# Reading a Nanobody Interface Mutation by Mutation: A Pentapeptide Repeat-Containing Protein from Gloeobacterales

A phenylalanine on a helix near the target's N-terminus sits at the heart of this site, and four residues of the starting binder press against it. The target is a pentapeptide repeat-containing protein from Gloeobacterales, possibly shown here as a single domain. The binder is a nanobody of 119 residues, numbered sequentially along the chain.

Target sequence: MQQPLAFDVRAFAARFLAQPAPDRLRTLQQLGLSRYSLFLTQMALTPANIVVAARFLGNPDRVKFPDLRGVELAGLDLSGVNWIRGDLSSADLHHCKLIRADLLFVRFDRANLSGADLGGATLNETRWSGTLVDGCHFGTGHGLTAAQRYDLQARGGQFAKGDFANAQP

Starting binder sequence: QVKLQESGGGLVQPGGSLRLSCASSVPLSSFVAFGWYRQAPGKQRELVAGILGKSFTVYADSVKGRFTISRDDAKNTVFLQMNSLTTEDTAVYYCNAYKMVGDKEENYWGQGTQVTVSS

Folding the sequences together gives this model.
């Protein structure tokens, strides 16, 4: 190869994900990406996560909304995360805590949210096509339309209060 | 336009040191990352050392502990300090600068500088 086609940001992403959270945080601060530190400092070093991290590290000035397509964050406590307008399509989020997360306009198409906890999250304008939600706790489902609520419940999603008012002593 | 000019290569004995320089015609802050790549005869070009932002560095396993990438923004120059050189380090070394313009990755390359490690 006379010239590489592109700088290999994946080498930086792999090294970033191999580092402890405090070191990652320093890098994010220097790049102006501190607003995404809650998940970027907790992401595991996996091939999928290298691709995801490279999206942030390779274009830090242009990251307006998180592109987390295919990210693997299963089991993490990401409560309070701000993912407004984020793309979580095909993400593995099973058993994540997303308590009180701001998920306005988030795309969860084909994501796995089985067993996740979204209690208190803001869910206005979210997309759920093909999303796995068995055992997912939605709390009161703030921001979901009635049609979305019934659809997610039919897929095994769990809702507090409004769903239990008549049935649970 | 962006121009990168390498210097500092040459012939050196095993165990010796060289310092490569990559002068940029524009401020280094215009870029996201810089890299030194090398290409030995018959081999593919490989990343040797990289720096993302001001201080986040990566190194190839073969050079870790012997090579140091650095940047001097006042001089618009990226450096590669190469210590404890071996014949396996013989290659053409290329400077790269990387940034995004819109959705498009832009890479800028120098012409390369020859490093020859021979007794």
């Amino acid at each position: 190869m006379q010239q590489p086609l592109a700088f290999d940001v994946r080498a930086f992403a792999a090294r970033f994900l191999a580092q402890p959270a405090p070191d990652r945080l320093r890098t994010l601060q220097q790049l102006g990406l501190s607003r995404y530190s809650l998940f970027l400092t907790q992401m595991a070093l996996t091939p999928a996560n290298i691709v995801v991290a490279a999206r942030f590290l390779g274009n830090p000035d242009r990251v307006k909304f998180p592109d987390l397509r295919g990210v693997e964050l299963a089991g993490l406590d990401l409560s309070g995360v701000n993912w407004i307008r984020g793309d979580l399509s095909s993400a593995d989020l099973h058993h994540c805590k997303l308590i009180r997360a701001d998920l306005l306009f988030v795309r969860f198409d084909r994501a796995n949210l089985s067993g996740a906890d979204l209690g208190g999250a803001t869910l206005n304008e979210t997309r759920w096509s093909g999303t796995l939600v068995d055992g997912c706790h939605f709390g009161t489902g703030h921001g979901l339309t009635a049609a979305q609520r019934y659809d997610l419940q039919a897929r095994g999603g769990q809702f507090a209060k409004g769903d239990f008012a008549n049935a649970q002593p | 336009q962006v121009k990168l000019q390498e210097s500092g290569g040459g012939l050196v004995q095993p165990g010796g040191s060289l310092r490569l320089s990559c002068a940029s015609s524009v401020p280094l802050s215009s870029f996201v990352a810089f890299g030194w790549y090398r290409q030995a005869p018959g081999k593919q070009r490989e990343l040797v050392a990289g720096i993302l932002g001001k201080s986040f560095t990566v190194y190839a396993d073969s050079v870790k502990g012997r090579f140091t990438i650095s940047r001097d923004d006042a001089k618009n120059t990226v450096f590669l300090q190469m210590n404890s050189l071996t014949t396996e380090d013989t290659a053409v070394y290329y400077c790269n600068a990387y940034k995004m313009v819109g959705d498009k990755e832009e890479n800028y390359w120098g012409q390369g500088t020859q490093v020859t490690v021979s007794s």

That phenylalanine is the target's F12. The binder's L52, F56 and V58 (all CDR2) and A33 (CDR1) pack on it. Around it lie the target's F7, R15, F16, L31 and L57, while a loop and helix start near N59 and P60 form another edge. The binder's Y98, M100 and N107 reach the target from CDR3.

The structures are computed models, and the direction of each binding change is likewise a computational prediction that no measurement has confirmed. Each mutant is built on the best design so far and replaces it only if predicted to be better.

## 1. K54->V

Here K54->V is examined, in CDR2. The binder's K54 only grazes the target's Q30. Binding to the target is predicted to be essentially unaffected by the mutation, so the best design so far stays as it was. V54 makes no steady contact, and the binder's N96 now packs on F7. Little was at stake at position 54, which probably explains the small effect.

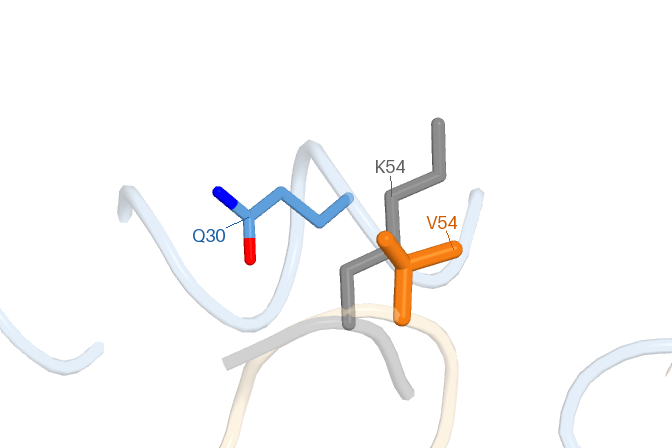
K54->V in close-up near the target's Q30, with the old side chain gray, the new one orange and the target blue. Here and below, any dashes link polar atoms that lie close in one sampled model; the text counts only contacts that most of the models share.

## 2. G35->F + F56->S + V58->D + N96->W

This mutant changes CDR1 (G35), CDR2 (F56, V58) and CDR3 (N96). F56 packs on the target's F12, R15, F16, Q19 and T27, and V58 on F12 and R15. G35 has no steady contact, and N96 is at the edge of reach of F7. The variant probably binds much less strongly, by prediction, and is not kept. The model gives no trustworthy pose, so new contacts cannot be read. Losing an aromatic ring and placing a charge beside F12 may both hurt, but the four mutations cannot be separated.

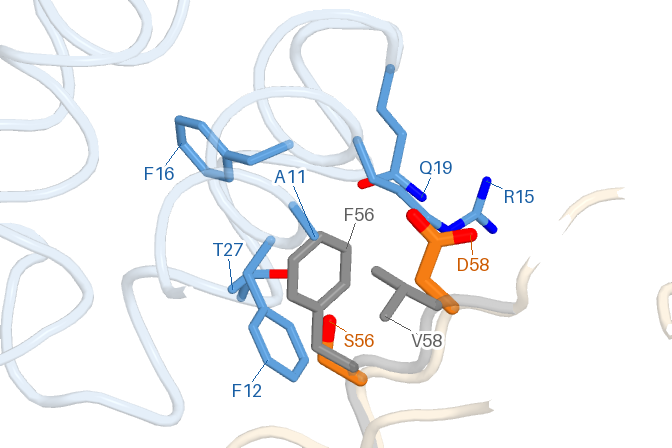
F56->S and V58->D, laid onto the earlier design's pose, near the target's F12, R15 and F16.

## 3. D103->G

D103 lies in CDR3 and has no steady contact with the target. D103->G, compared with the best design so far, is predicted to enhance affinity for the target, and it is carried forward. G103 makes no steady contact either, so the contacts do not explain the gain. Removing a negative charge or loosening the loop are possible reasons, no more than that.

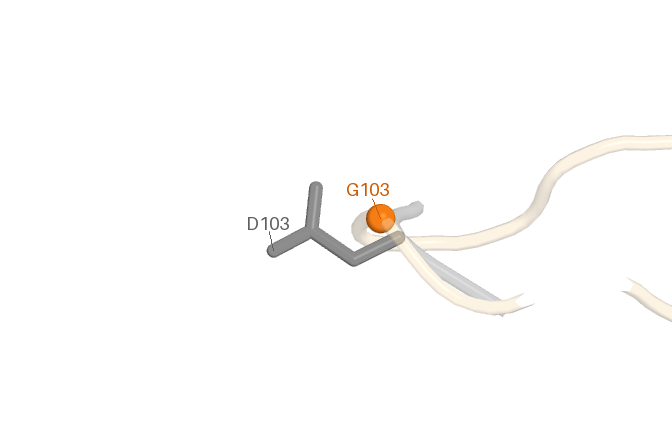
D103->G in close-up, with no target residue close enough to be drawn.

## 4. F56->Y

This single mutation returns to the binder's F56 in CDR2, which packs on the target's F12, R15, F16, Q19 and T27. In this model, F56->Y appears to leave the binder much worse at binding the target, and the best design so far stands. No reliable pose emerges to show where Y56 goes. Tyrosine keeps the aromatic ring and adds a polar hydroxyl, so the likely problem is that extra group in a largely greasy pocket.

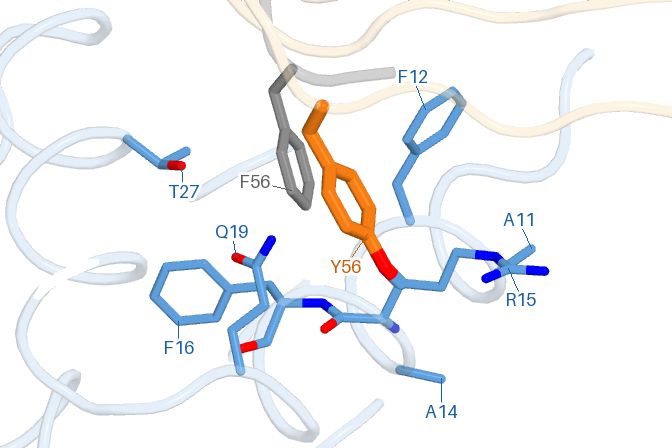
F56->Y in close-up among the target's F12, R15, F16 and T27.

## 5. V32->R + A33->G + V58->A + K99->R

In CDR1, the binder's V32 packs on the target's G58 and P60, and A33 on F7. In CDR2, V58 packs on F12 and R15. K99, in CDR3, has no steady contact. Should the binder carry all four mutations, its affinity for the target is predicted to rise, and they become part of the best design so far.

R32 packs on L31 and P60, and its side chain hydrogen-bonds to the backbone of L31 and L57. G33 now merely brushes F7, A58 keeps F12 but not R15, and R99 remains without steady contact. L52 gains packing on F7, while N107 loses it. The new hydrogen bonds from R32 are a plausible source of the gain, but the mutations were not tested apart.

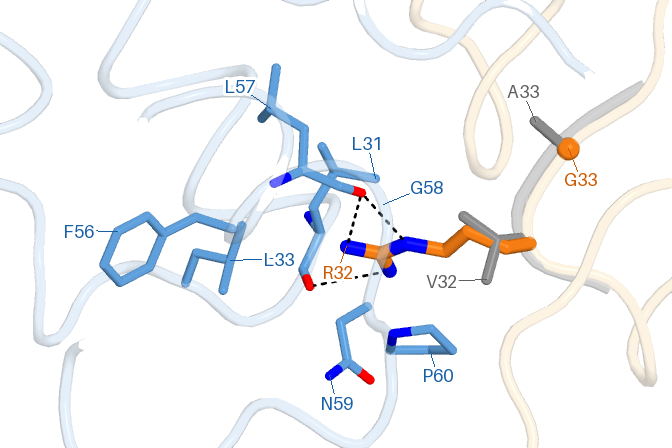
V32->R and A33->G in close-up near the target's L31, L57, G58 and P60.

## 6. G50->T

G50, in CDR2, comes just within reach of the target's F12. Variant G50->T -> predicted affinity loss, and a large one; the mutation is dropped. The model cannot place this mutant with confidence, so the cause has to be inferred. Threonine brings both bulk and a polar hydroxyl to a spot where glycine had no side chain, next to an aromatic ring.

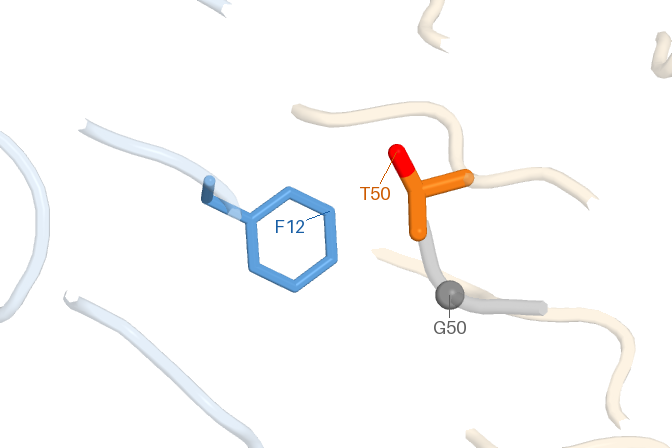
G50->T in close-up beside the target's F12.

## 7. G33->D + F34->Y + L52->M + N107->D

Here a mutant spanning all three CDRs is examined. The binder's G33 and F34 (CDR1) lightly touch the target's F7. L52 (CDR2) packs on F7, F12, L31 and L57. N107 (CDR3) packs on A6, and its side chain hydrogen-bonds to the backbone of F7. Binding to the target is predicted to be strongly diminished by the combination, which is not carried forward. Its pose is too uncertain to interpret. A new charge near F7 and a reshaped side chain at L52 are both suspects, and nothing here tells them apart.

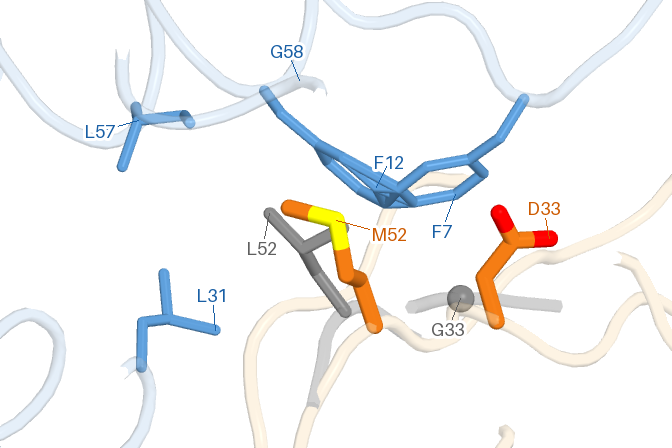
G33->D and L52->M in close-up near the target's F7, F12, L31 and L57.

## 8. G53->N

G53 sits in CDR2 and barely meets the target's L31. The G53->N variant probably binds much less strongly, according to the prediction, so glycine stays. This time the pose is readable. N53 packs on L31, and R32 forms a salt bridge with D61, yet R32 loses its packing on L31 and its hydrogen bond to the backbone of L57, and Y98 loses V9. The added side chain seems to disturb its neighbors more than its own contact repays.

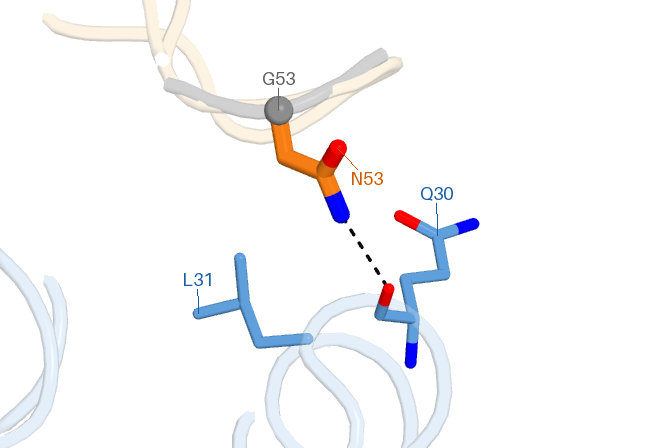
G53->N in close-up near the target's Q30 and L31.

## 9. L52->I + G53->T + F56->R + A58->D

All four mutations fall in CDR2. The binder's L52 packs on the target's F7, F12, L31 and L57; F56 on F12, R15, F16 and T27; and A58 on F12. G53 is only marginally in contact with L31. The combination, compared with the best design so far, is predicted to reduce affinity for the target severely, and it is set aside. No dependable pose is available. Putting R56 near the target's R15 would bring like charges together, one likely problem among several that cannot be disentangled.

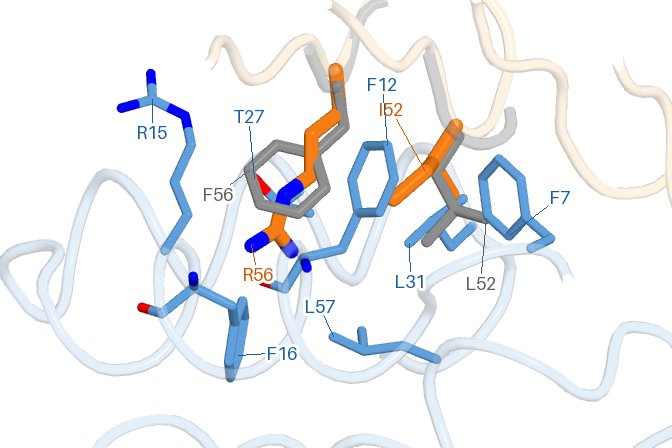
L52->I and F56->R, laid onto the earlier design's pose, near the target's F7, F12, R15 and L31.

## 10. G50->A

Position 50 in CDR2 is revisited, where the binder's glycine lies close to the target's F12 with little real contact. In this model, G50->A appears to leave the binder no better or worse at binding the target, and G50 is retained. A50 packs on F7 and F12, and R32 gains G58. In exchange, R32 loses L31, and Y98 loses both its packing on G58 and its hydrogen bond to that residue's backbone. The gains and losses plausibly cancel.

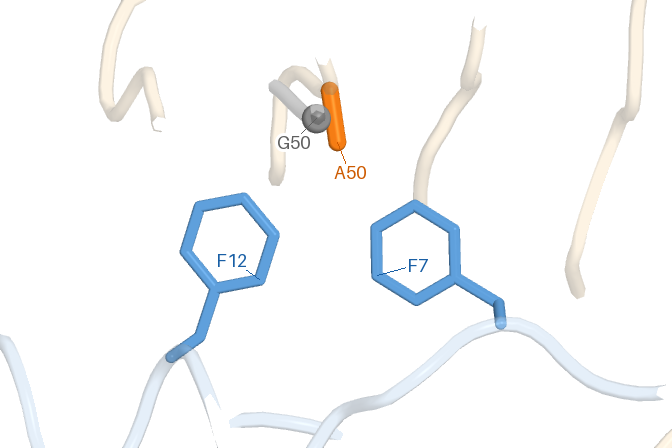
G50->A in close-up near the target's F7 and F12.

## 11. M100->V

M100, in CDR3, packs on the target's N59. Should the binder carry M100->V, its affinity for the target is predicted to rise, and V100 joins the best design so far. V100 packs on N59 and D61. Nearby, the backbone of G103 now hydrogen-bonds to N59 and D61, and the side chain of E105 to N59, while R32 gives up its packing on L31. The shorter side chain may let the loop settle closer, making these polar contacts possible.

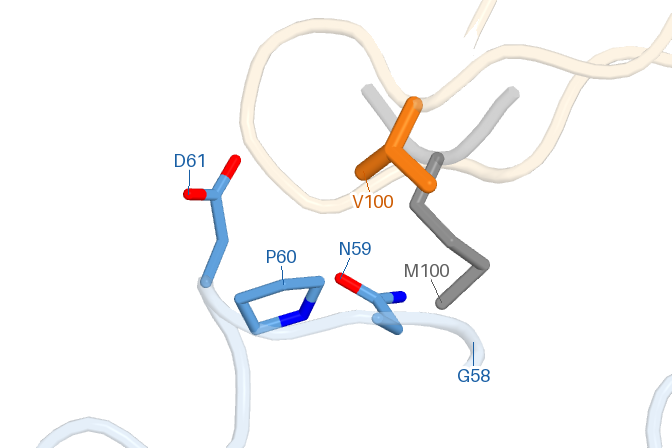
M100->V in close-up near the target's G58, N59, P60 and D61.

## 12. F56->T + G103->L + E105->D + N107->L

F56, in CDR2, packs on the target's F12, R15, F16 and T27. The other three positions are in CDR3: G103 hydrogen-bonds through its backbone to N59 and D61, E105 hydrogen-bonds to N59, and N107 packs on A6 and hydrogen-bonds to the backbone of F7. Variant F56->T + G103->L + E105->D + N107->L -> predicted affinity loss, again large, so none is kept. The mutant's placement is unclear. T56 lacks the aromatic ring and L107 cannot hydrogen-bond through its side chain, but their shares of the loss are unknown.

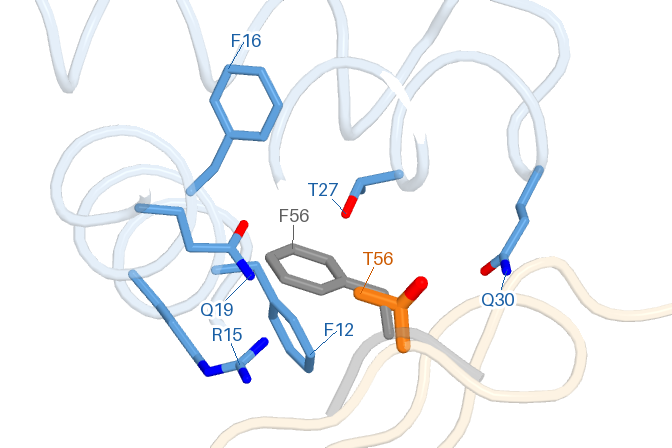
F56->T, laid onto the earlier design's pose, near the target's F12, R15, F16 and T27.

## 13. G53->K

Here G53->K is examined, at the CDR2 glycine that skims the target's L31. Binding to the target is predicted to be greatly diminished by it, and the best design so far is unchanged. K53 does pack on L31, but L52 loses its own packing there, and the backbone of G103 loses its hydrogen bond to D61. The long, charged side chain probably displaces a better greasy contact.

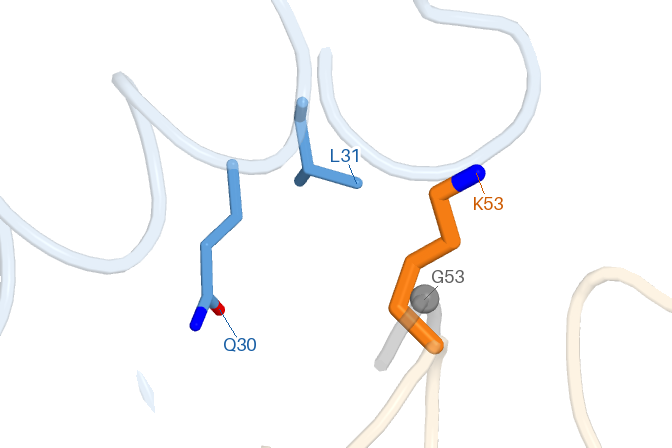
G53->K in close-up near the target's Q30 and L31.

## 14. L52->I

L52, in CDR2, packs on the target's F7, F12, L31 and L57. The L52->I variant probably binds much less strongly, the model predicts, and leucine is kept. The pose is not confident enough to show what I52 touches. Isoleucine is as greasy as leucine and the same size, so the difference presumably lies in shape: its branch sits closer to the backbone.

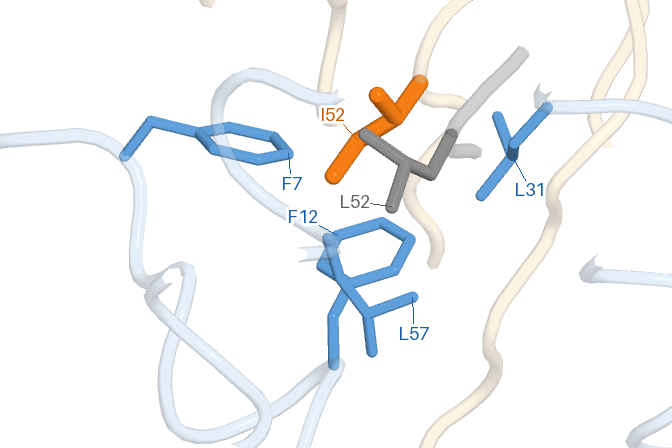
L52->I in close-up among the target's F7, F12, L31 and L57.

## 15. S55->V + A58->L + R99->K + N107->D

In CDR2, the binder's S55 hydrogen-bonds to the target's Q30, and A58 packs on F12. In CDR3, R99 has no steady contact, while N107 packs on A6 and hydrogen-bonds to the backbone of F7. The combination, compared with the best design so far, is predicted to preserve affinity for the target, and it is not adopted.

V55 packs on Q30, L58 on A11, F12 and R15, and D107 on L5, with hydrogen bonds to the backbone of A6 and F7. K99 still has no steady contact. E105 gains packing on N59, but R45 loses P4 and the backbone of G103 loses D61. New contacts probably offset lost ones.

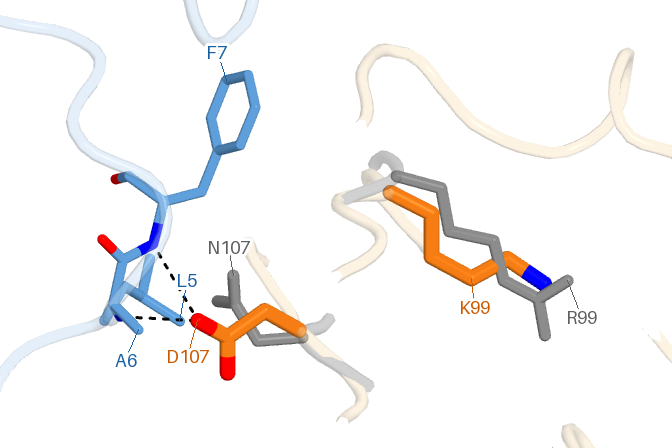
R99->K and N107->D in close-up near the target's L5, A6 and F7.

## 16. L52->D

The binder's L52 is tested once more, at its CDR2 position against the target's F7, F12, L31 and L57. In this model, L52->D appears to leave the binder far worse at binding the target, and leucine remains. No firm pose supports a reading of D52's contacts. A negative charge among four greasy residues is the probable fault.

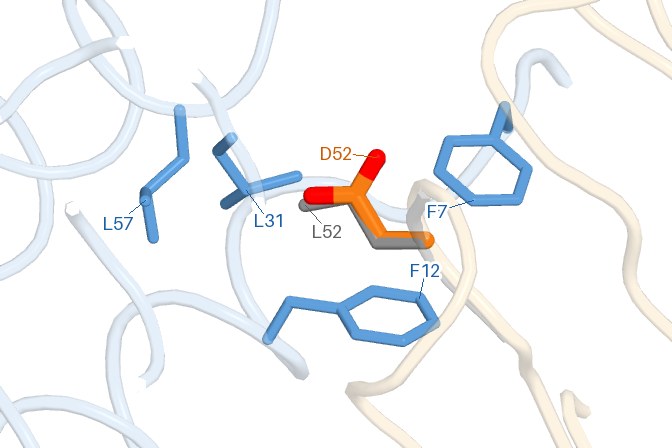
L52->D, laid onto the earlier design's pose, near the target's F7, F12, L31 and L57.

## The final design

The best design overall is the one reached with M100->V. It carries V32->R, A33->G, V58->A, K99->R, M100->V and D103->G, and its predicted binding is far better than the start's.

Final binder sequence: QVKLQESGGGLVQPGGSLRLSCASSVPLSSFRGFGWYRQAPGKQRELVAGILGKSFTAYADSVKGRFTISRDDAKNTVFLQMNSLTTEDTAVYYCNAYRVVGGKEENYWGQGTQVTVSS

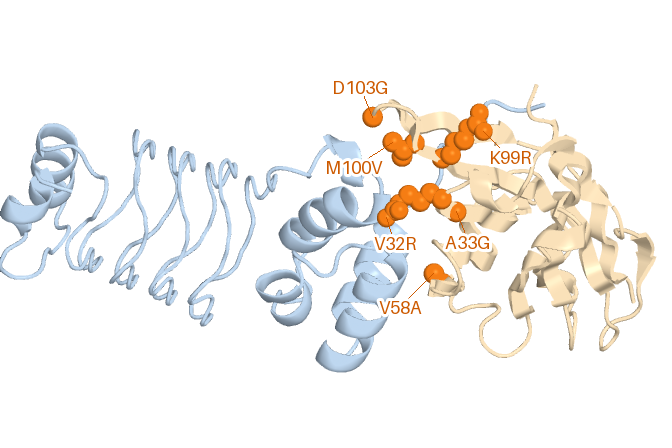
The whole final complex, with the target pale blue, the binder pale orange and the side chains that differ from the start shown as orange spheres.

## What this target wants from a binder

The predictions favor a greasy CDR2 core against F12 and its neighbors. Position 52 wants leucine: isoleucine and aspartate each fail alone, and methionine appears in a losing combination. Position 56 wants phenylalanine: tyrosine fails alone, and serine, arginine and threonine appear only in losing combinations.

Space matters beside that core. Position 50 accepts glycine or alanine but not threonine. Position 53 favors glycine, since asparagine and lysine both lose despite touching L31. Position 58 tolerates small or greasy side chains, while aspartate there occurs only in failing combinations.

At the N59 to D61 edge, valine at 100 and glycine at 103 are each favored by a single-mutation gain. Arginine at 32 offers hydrogen bonds to the target's backbone, though its benefit was never isolated. At 107, asparagine hydrogen-bonds to the backbone of F7; aspartate can do likewise, but its record in combinations is mixed.

What to avoid, on these predictions, is charge or added polarity in the F12 pocket and extra bulk at the CDR2 glycines.